# Fitting a minibinder to the helices of FlgB

How can a small protein grip a surface where greasy side chains lie right beside charged ones? The site on this target, the flagellar basal body rod protein FlgB from Desulfallaceae, is mostly helical and mixes leucines and valines with arginines, lysines and an aspartate. A binder has to cover the first group without stranding the second away from water.

Target sequence: MSILNDTLSIILTKQLDTCTLRQRVIANNIANFNTPGFKKSEVSFQQQLKKALDDSHVKQNNNLAELTPKIVQVKNTAMKADGNNVDIDQEMVNLATNTLLYRLATRVKSDKGNILSYVIKGGS

Starting design, a 65-residue minibinder: MSRRERRRARRLLLELAAKRGFADFVADLMDEVERDVDEIAKQDPPSALEAYEEAVTIILAALEV

Computed backbone of the complex, before any changes:
Amino acid sequence: MSILNDTLSIILTKQLDTCTLRQRVIANNIANFNTPGFKKSEVSFQQQLKKALDDSHVKQNNNLAELTPKIVQVKNTAMKADGNNVDIDQEMVNLATNTLLYRLATRVKSDKGNILSYVIKGGS
Amino acid sequence: MSRRERRRARRLLLELAAKRGFADFVADLMDEVERDVDEIAKQDPPSALEAYEEAVTIILAALEV
Repeated sequence: MSILNDTLSIILTKQLDTCTLRQRVIANNIANFNTPGFKKSEVSFQQQLKKALDDSHVKQNNNLAELTPKIVQVKNTAMKADGNNVDIDQEMVNLATNTLLYRLATRVKSDKGNILSYVIKGGS
Repeated sequence: MSRRERRRARRLLLELAAKRGFADFVADLMDEVERDVDEIAKQDPPSALEAYEEAVTIILAALEV
């Protein structure tokens, strides 16, 4: 259990760090929705996590510690006349999604101690 | 992810959770996730599907590690 708990803790910490970074990136995009020529950025992490979970090395803490979110500038979406590609409605949806993932990761991290107590103590 | 695919993902997660003794915990998580995803879907259905898939990946990581 402790090896699985250590690995889960690393994954959840990386997910939480990613959510924190993504919130700042989303805020920056929103702040620049009227800035001519501005290209929004996104934070990429989900595909890296999925790939790491499919890899037979996922149980080695070193591979998990190397997972890091990537900030990627987006250039392949529709642009406004001024070259700005920020869509406020989409950024608000991205913020809601990020909040969901943050709450989930926090809940799983908090409850991993409760799950162990539940199994040992019979469900309290 | 379609509604059919969401049901399959939920079933798989609950089956894995049951094998590890966490069925009630994961069911509770999935209920919360689906409520949040439904709110996102009111605004943007494609984003809701992406959010669901990302949430499933986190829970799967917790179950398979």

All structures and outcomes here are computed predictions, and none has been checked by experiment. Each variant is built on the running best and compared with it.

## The second helix and the tail

What does Q to V at position 43 do, where the binder's second helix rests on the target's V93? Predicted affinity holds about level, so the running best is still the starting design. Valine touches V93 too, and the binder's F22 picks up the target's V119. A greasier contact here seems to offer little.

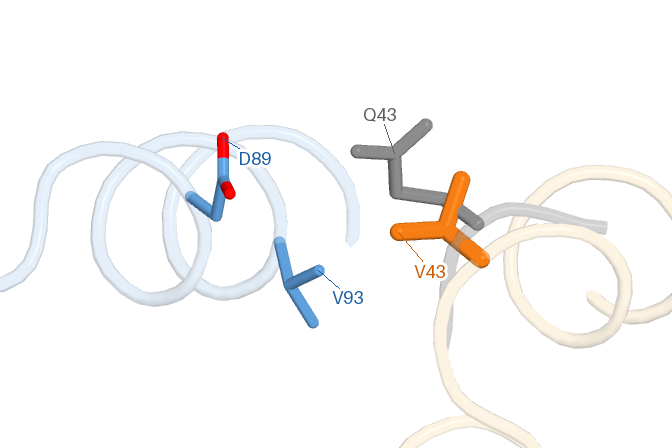
Q to V at position 43 near the target's D89 and V93, with the old side chain gray, the new one orange and target residues blue. Here and below, any dashes link polar atoms that lie close in one sampled model; the text goes by what most predictions agree on, which may be fewer bonds.

What about D to I at position 36 with I to V at position 40? The aspartate lies against the target's L100 and forms a salt bridge with R103, while the isoleucine covers the target's A96 and T97. Predicted affinity falls sharply, and the binder has no reliable placement. A branched side chain may fit badly at 36, or valine may be too short at 40; the pair cannot tell us which.

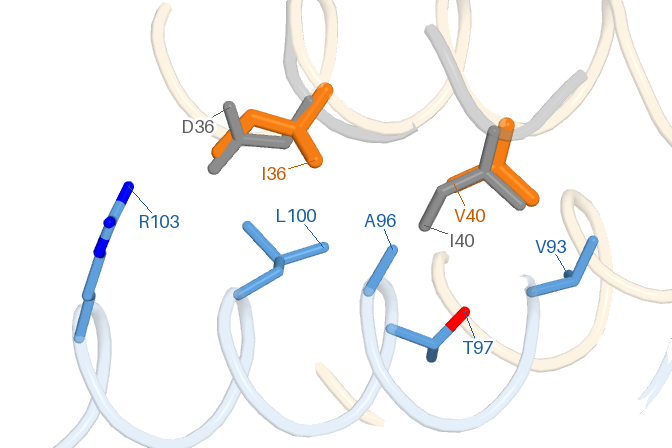
D to I at position 36 and I to V at position 40, with the target's V93, A96, T97, L100 and R103.

How does V to M at position 65 fare, when the binder's last residue only grazes the target's L4 and L8? Predicted affinity hardly moves, and the swap is dropped. Methionine reaches the target's T7 and L8, but its flexibility may offset the closer contact.

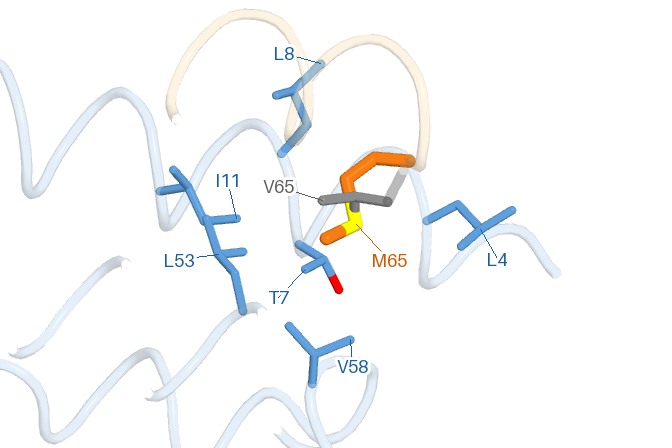
V to M at position 65 among the target's L4, T7, L8, I11 and L53.

What follows from E to R at position 32, where glutamate forms salt bridges with the target's R103 and R107? Predicted affinity falls steeply, and no trustworthy complex emerges. The likely cause is that a positive charge now faces two others, turning attraction into repulsion.

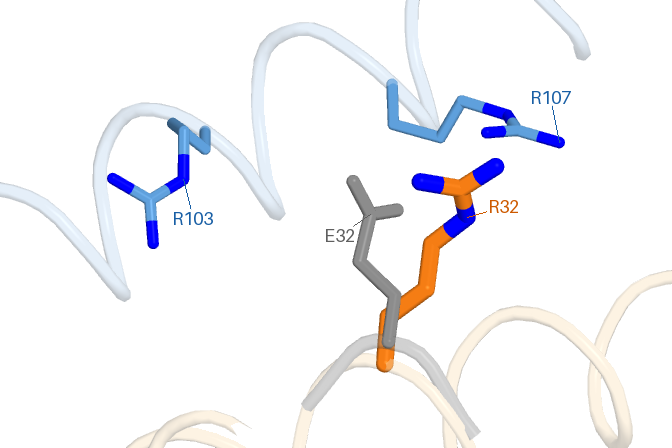
E to R at position 32 beside the target's R103 and R107.

How about Q to F at position 43 with E to Q at position 53? The glutamine rests on the target's V93, and the glutamate, in the third helix, brushes the target's K50. Together they make predicted affinity fall. Phenylalanine only skims V93, and the new glutamine finds no lasting partner. An awkward ring or the lost charge could be responsible.

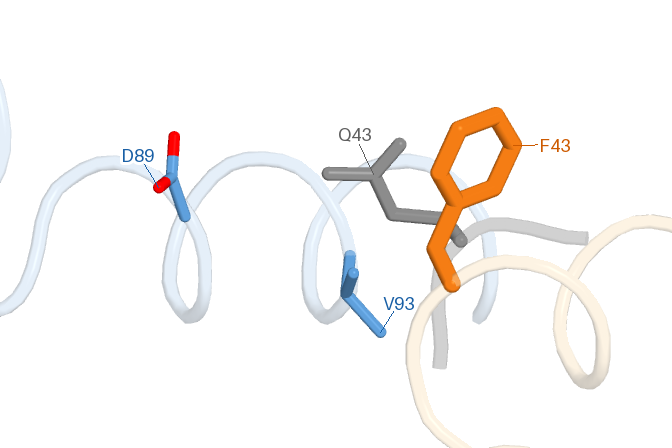
Q to F at position 43 near the target's D89 and V93.

What comes of F to W at position 22, whose ring lies on the target's I115? Predicted affinity is much the same, and phenylalanine stays. Tryptophan meets that same isoleucine, so its extra surface apparently goes unused.

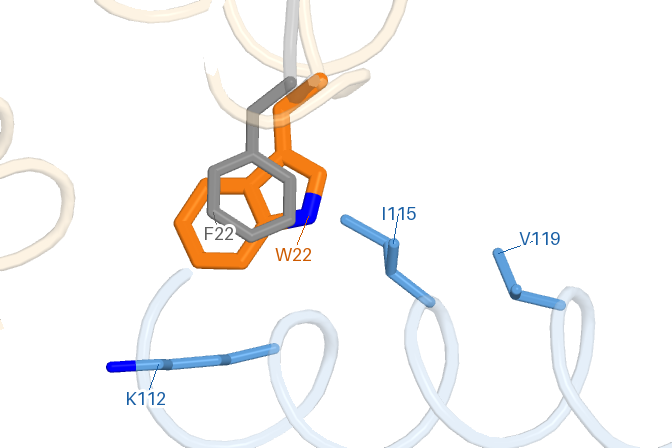
F to W at position 22 with the target's K112, I115 and V119.

And V to L at position 65, where valine lightly touches the target's L4 and L8? Predicted affinity rises, making this the running best. Leucine settles against the target's T7. It reaches farther than valine and is less floppy than methionine, which may help, though the contacts alone do not explain its advantage.

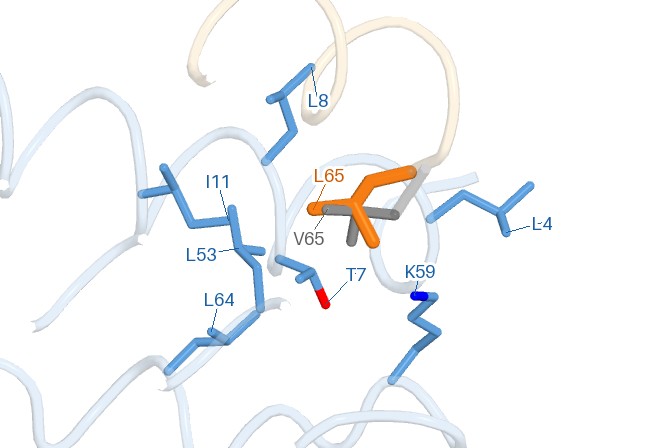
V to L at position 65 near the target's L4, T7, L8 and I11.

## The third helix and its neighbours

What happens with A to I at position 55, where alanine just reaches the target's L100, L101 and L104? There is a large fall in predicted affinity, and the binder's position becomes uncertain. Although the surroundings are hydrophobic, there is probably too little room, so isoleucine would wedge the helices apart.

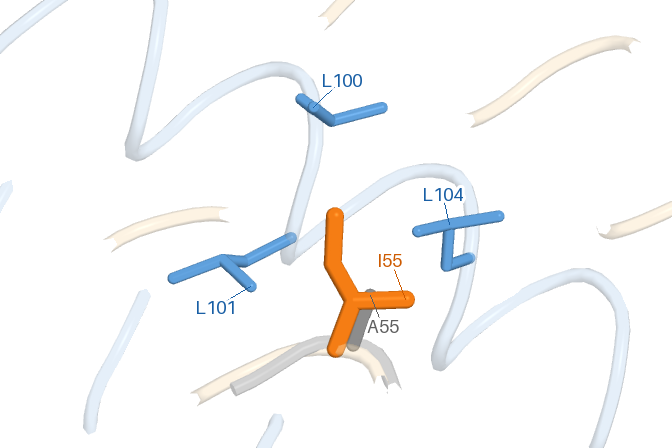
A to I at position 55 facing the target's L100, L101 and L104.

How do I to L at position 58 and L to R at position 65 work together? The isoleucine sits against the target's Q15, L101 and L104, and the terminal leucine against T7. Predicted affinity falls. The new leucine keeps Q15 and L104 but misses L101, while arginine merely brushes the target's L8. Both swaps appear to loosen the packing, and their effects cannot be separated.

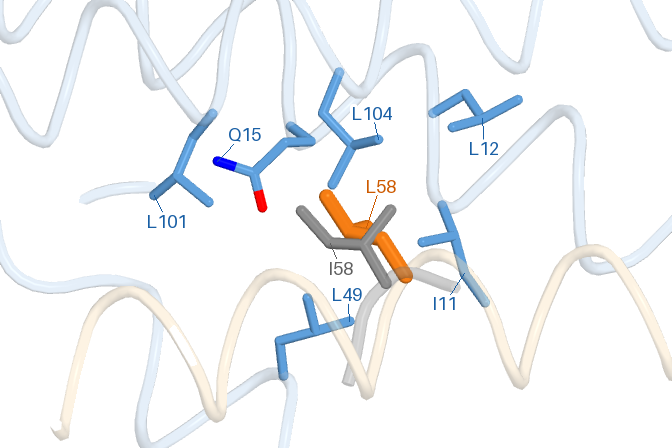
I to L at position 58 among the target's I11, L12, Q15, L49, L101 and L104.

What of F to L at position 25 with L to Q at position 65? The ring, in the second helix, covers the target's D111 and I115, and the leucine meets T7. The result is a fall in predicted affinity. Both replacements keep those partners, so the contacts give no clear reason; less hydrophobic surface at either position may matter.

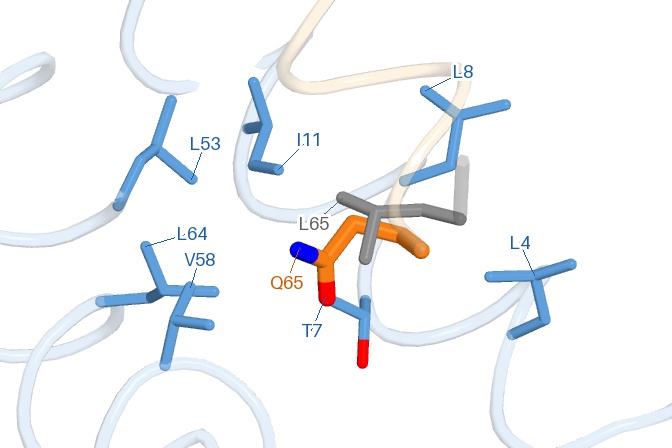
L to Q at position 65 near the target's L4, T7, L8 and I11.

What does F to M at position 25 do alongside A to L at position 51? Phenylalanine lies on the target's D111 and I115, and alanine on T97. Predicted affinity falls with this pair. Methionine keeps the ring's partners, and leucine adds the target's L100 and L101. However, the binder's I40 shifts from the target's A96 and T97 to L100, and its L29 leaves the target's L104. Added bulk at 51 may disturb the fit, though the missing ring could also count.

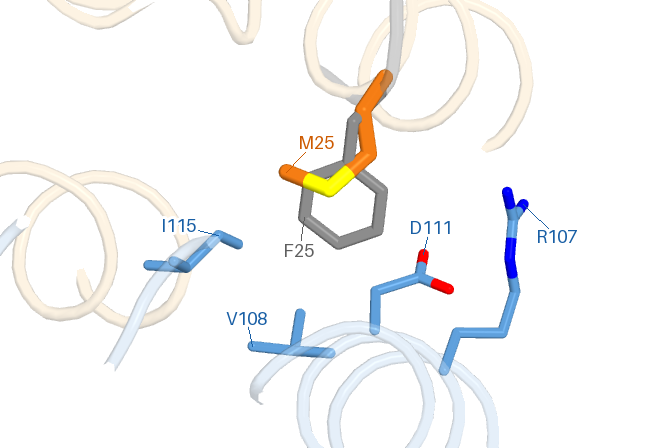
F to M at position 25 with the target's R107, V108, D111 and I115.

Where does L to D at position 65 lead, starting from leucine's contact with the target's T7? Predicted affinity falls, and the running best keeps its leucine. Aspartate holds no stable contact, while the binder's A61 and A62 lose the target's L53 and L8. A short, charged side chain probably prefers water to this greasy patch, loosening the helix end.

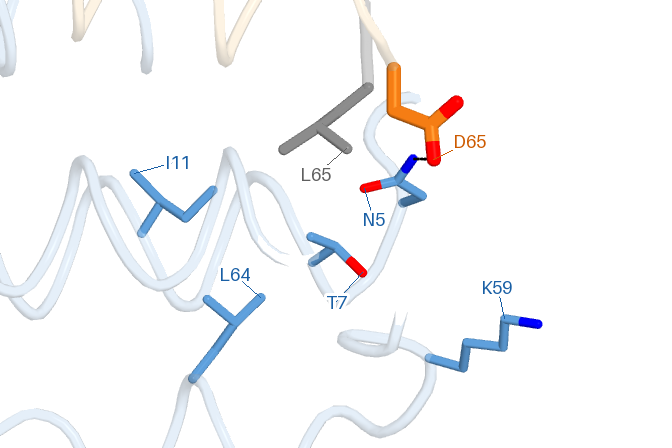
L to D at position 65 near the target's N5, T7, I11, K59 and L64.

## The ends of the interface

What is the effect of F to Y at position 25 with Q to R at position 43? The ring contacts the target's D111 and I115, and the glutamine V93. Predicted affinity rises, and both swaps join the running best. Tyrosine hydrogen-bonds to D111 and packs against it and the target's Y118. Arginine stays on V93, and the binder's L65 gains the target's I11. A hydroxyl suits a neighbouring carboxylate, but neither swap is tested alone.

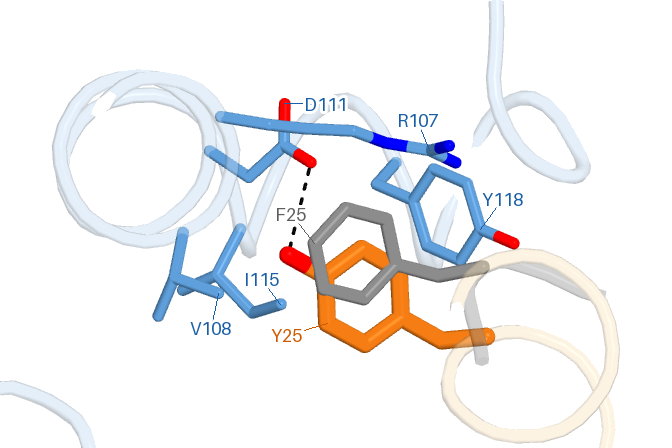
F to Y at position 25 with the target's R107, V108, D111, I115 and Y118.

What about F to E at position 22 with E to L at position 64? The phenylalanine rests on the target's I115, while the glutamate has no regular partner. Up goes predicted affinity, and the pair is carried forward. E22 forms a salt bridge with the target's K112, and the backbone of the binder's L64 hydrogen-bonds to the target's K59. The binder's L65 gains the target's L53, though its L29 loses the target's L104. The charge pair, a better-seated tail or both may account for the rise.

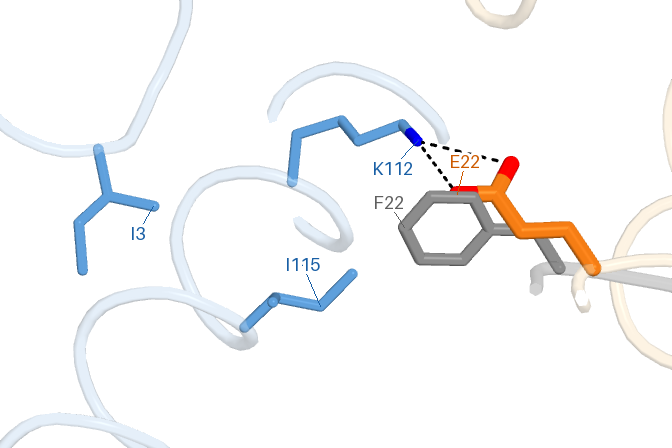
F to E at position 22 near the target's I3, K112 and I115.

## Acidic side chains along the helices

How does E to P at position 53 turn out, given that glutamate here only grazes the target's Q46? Predicted affinity falls. Proline makes no lasting contact, and the binder's A51 comes off the target's T97. Lacking a backbone NH, proline may distort the third helix, and it also removes a charge.

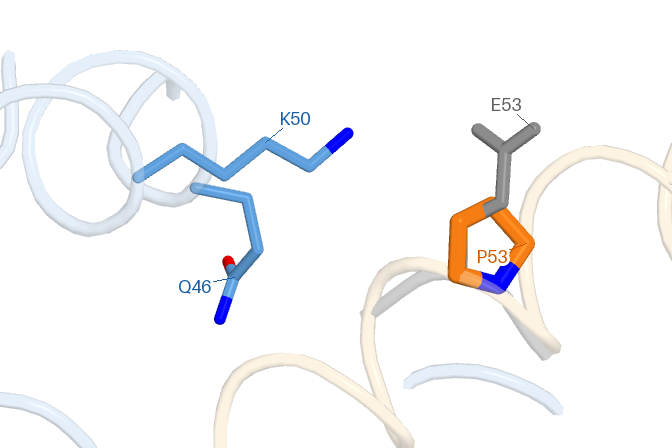
E to P at position 53 near the target's Q46 and K50.

And E to A at position 53 with L to D at position 64? The glutamate brushes the target's Q46, and the leucine's backbone bonds to K59. This variant sees predicted affinity fall. Alanine finds no partner, and aspartate just reaches the target's N5. The binder's A61 trades the target's L53 for I11, and its L65 loses T7 and I11. A displaced tail may be the cause, although every variant lacking E53 has fallen, so that charge may matter too.

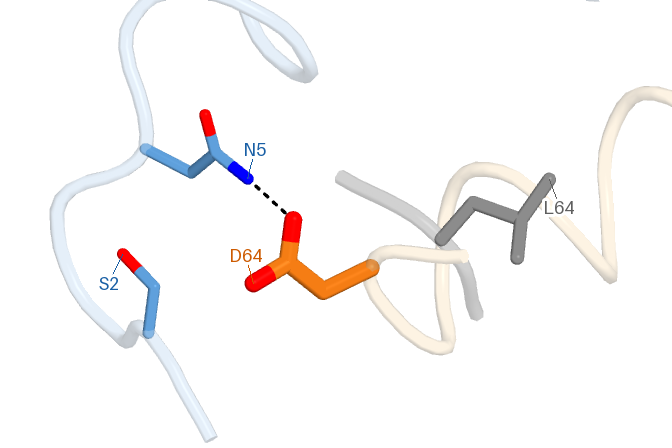
L to D at position 64 near the target's S2 and N5.

What does E to D at position 54 bring, where glutamate lies against the target's Q46 and L101? Predicted affinity rises, and the running best takes the swap. Aspartate has the same partners, leaving the gain unexplained by contacts. Perhaps the shorter side chain fits more easily between the helices.

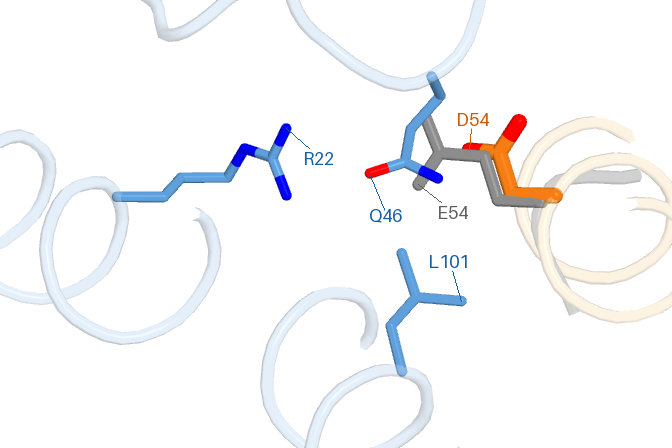
E to D at position 54 with the target's R22, Q46 and L101.

What happens with D to A at position 36, where aspartate touches the target's L100 and pairs with R103? Predicted affinity is essentially unchanged, and aspartate stays. Alanine keeps L100 without the salt bridge, which thus seems dispensable here. The earlier steep fall may owe more to isoleucine's shape or the shortening at position 40.

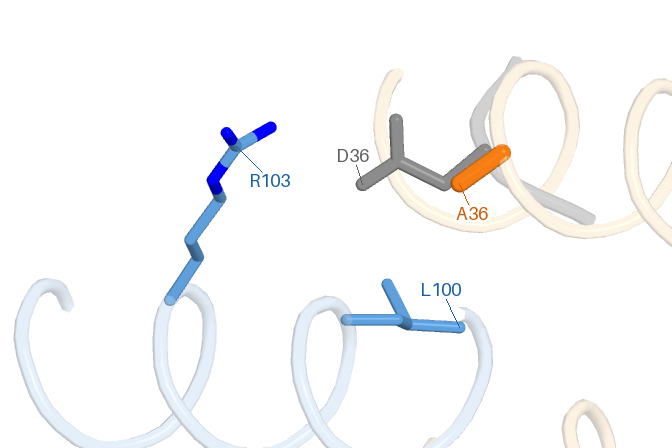
D to A at position 36 beside the target's L100 and R103.

## What the target asks of a binder

The best design overall carries E22, Y25, R43, D54, L64 and L65. Its predicted affinity is far above that of the starting design, and its interface is modelled with confidence.

Final sequence: MSRRERRRARRLLLELAAKRGEADYVADLMDEVERDVDEIAKRDPPSALEAYEDAVTIILAALLL

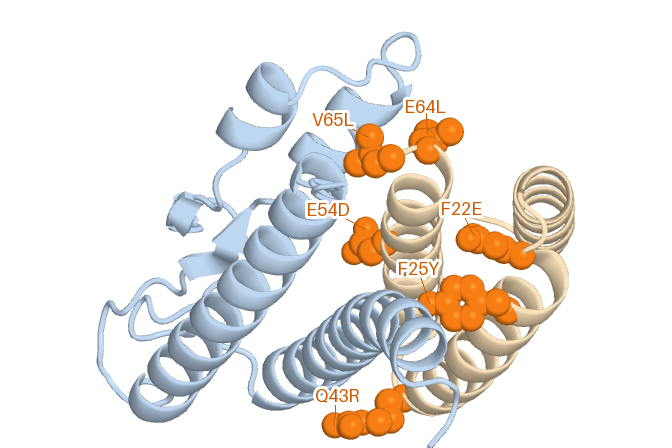
The whole final complex, with the target pale blue, the binder pale orange and side chains that differ from the start as orange spheres.

The predictions favor a snug hydrophobic centre. The binder's V33, I58 and I59 cover the target's L104, and its I40 and A51 meet the target's T97. Position 55 is best left small, and perhaps 51 as well. At the tail, leucine is the preferred residue at 65, against the target's T7, L8 and L64.

Around that centre they favor matched polar groups: the binder's D28 and E32 facing the target's R107, E22 facing K112, Y25 bonding to D111, and a short acid at 54. Support for the binder's E22, Y25, R43 and L64 comes only from paired swaps, and position 36 accepts aspartate or alanine.

They weigh against a positive charge at 32, bulk at 55, proline at 53 and aspartate at 65. Less certainly, they also discourage losing the ring at 25 or the glutamate at 53.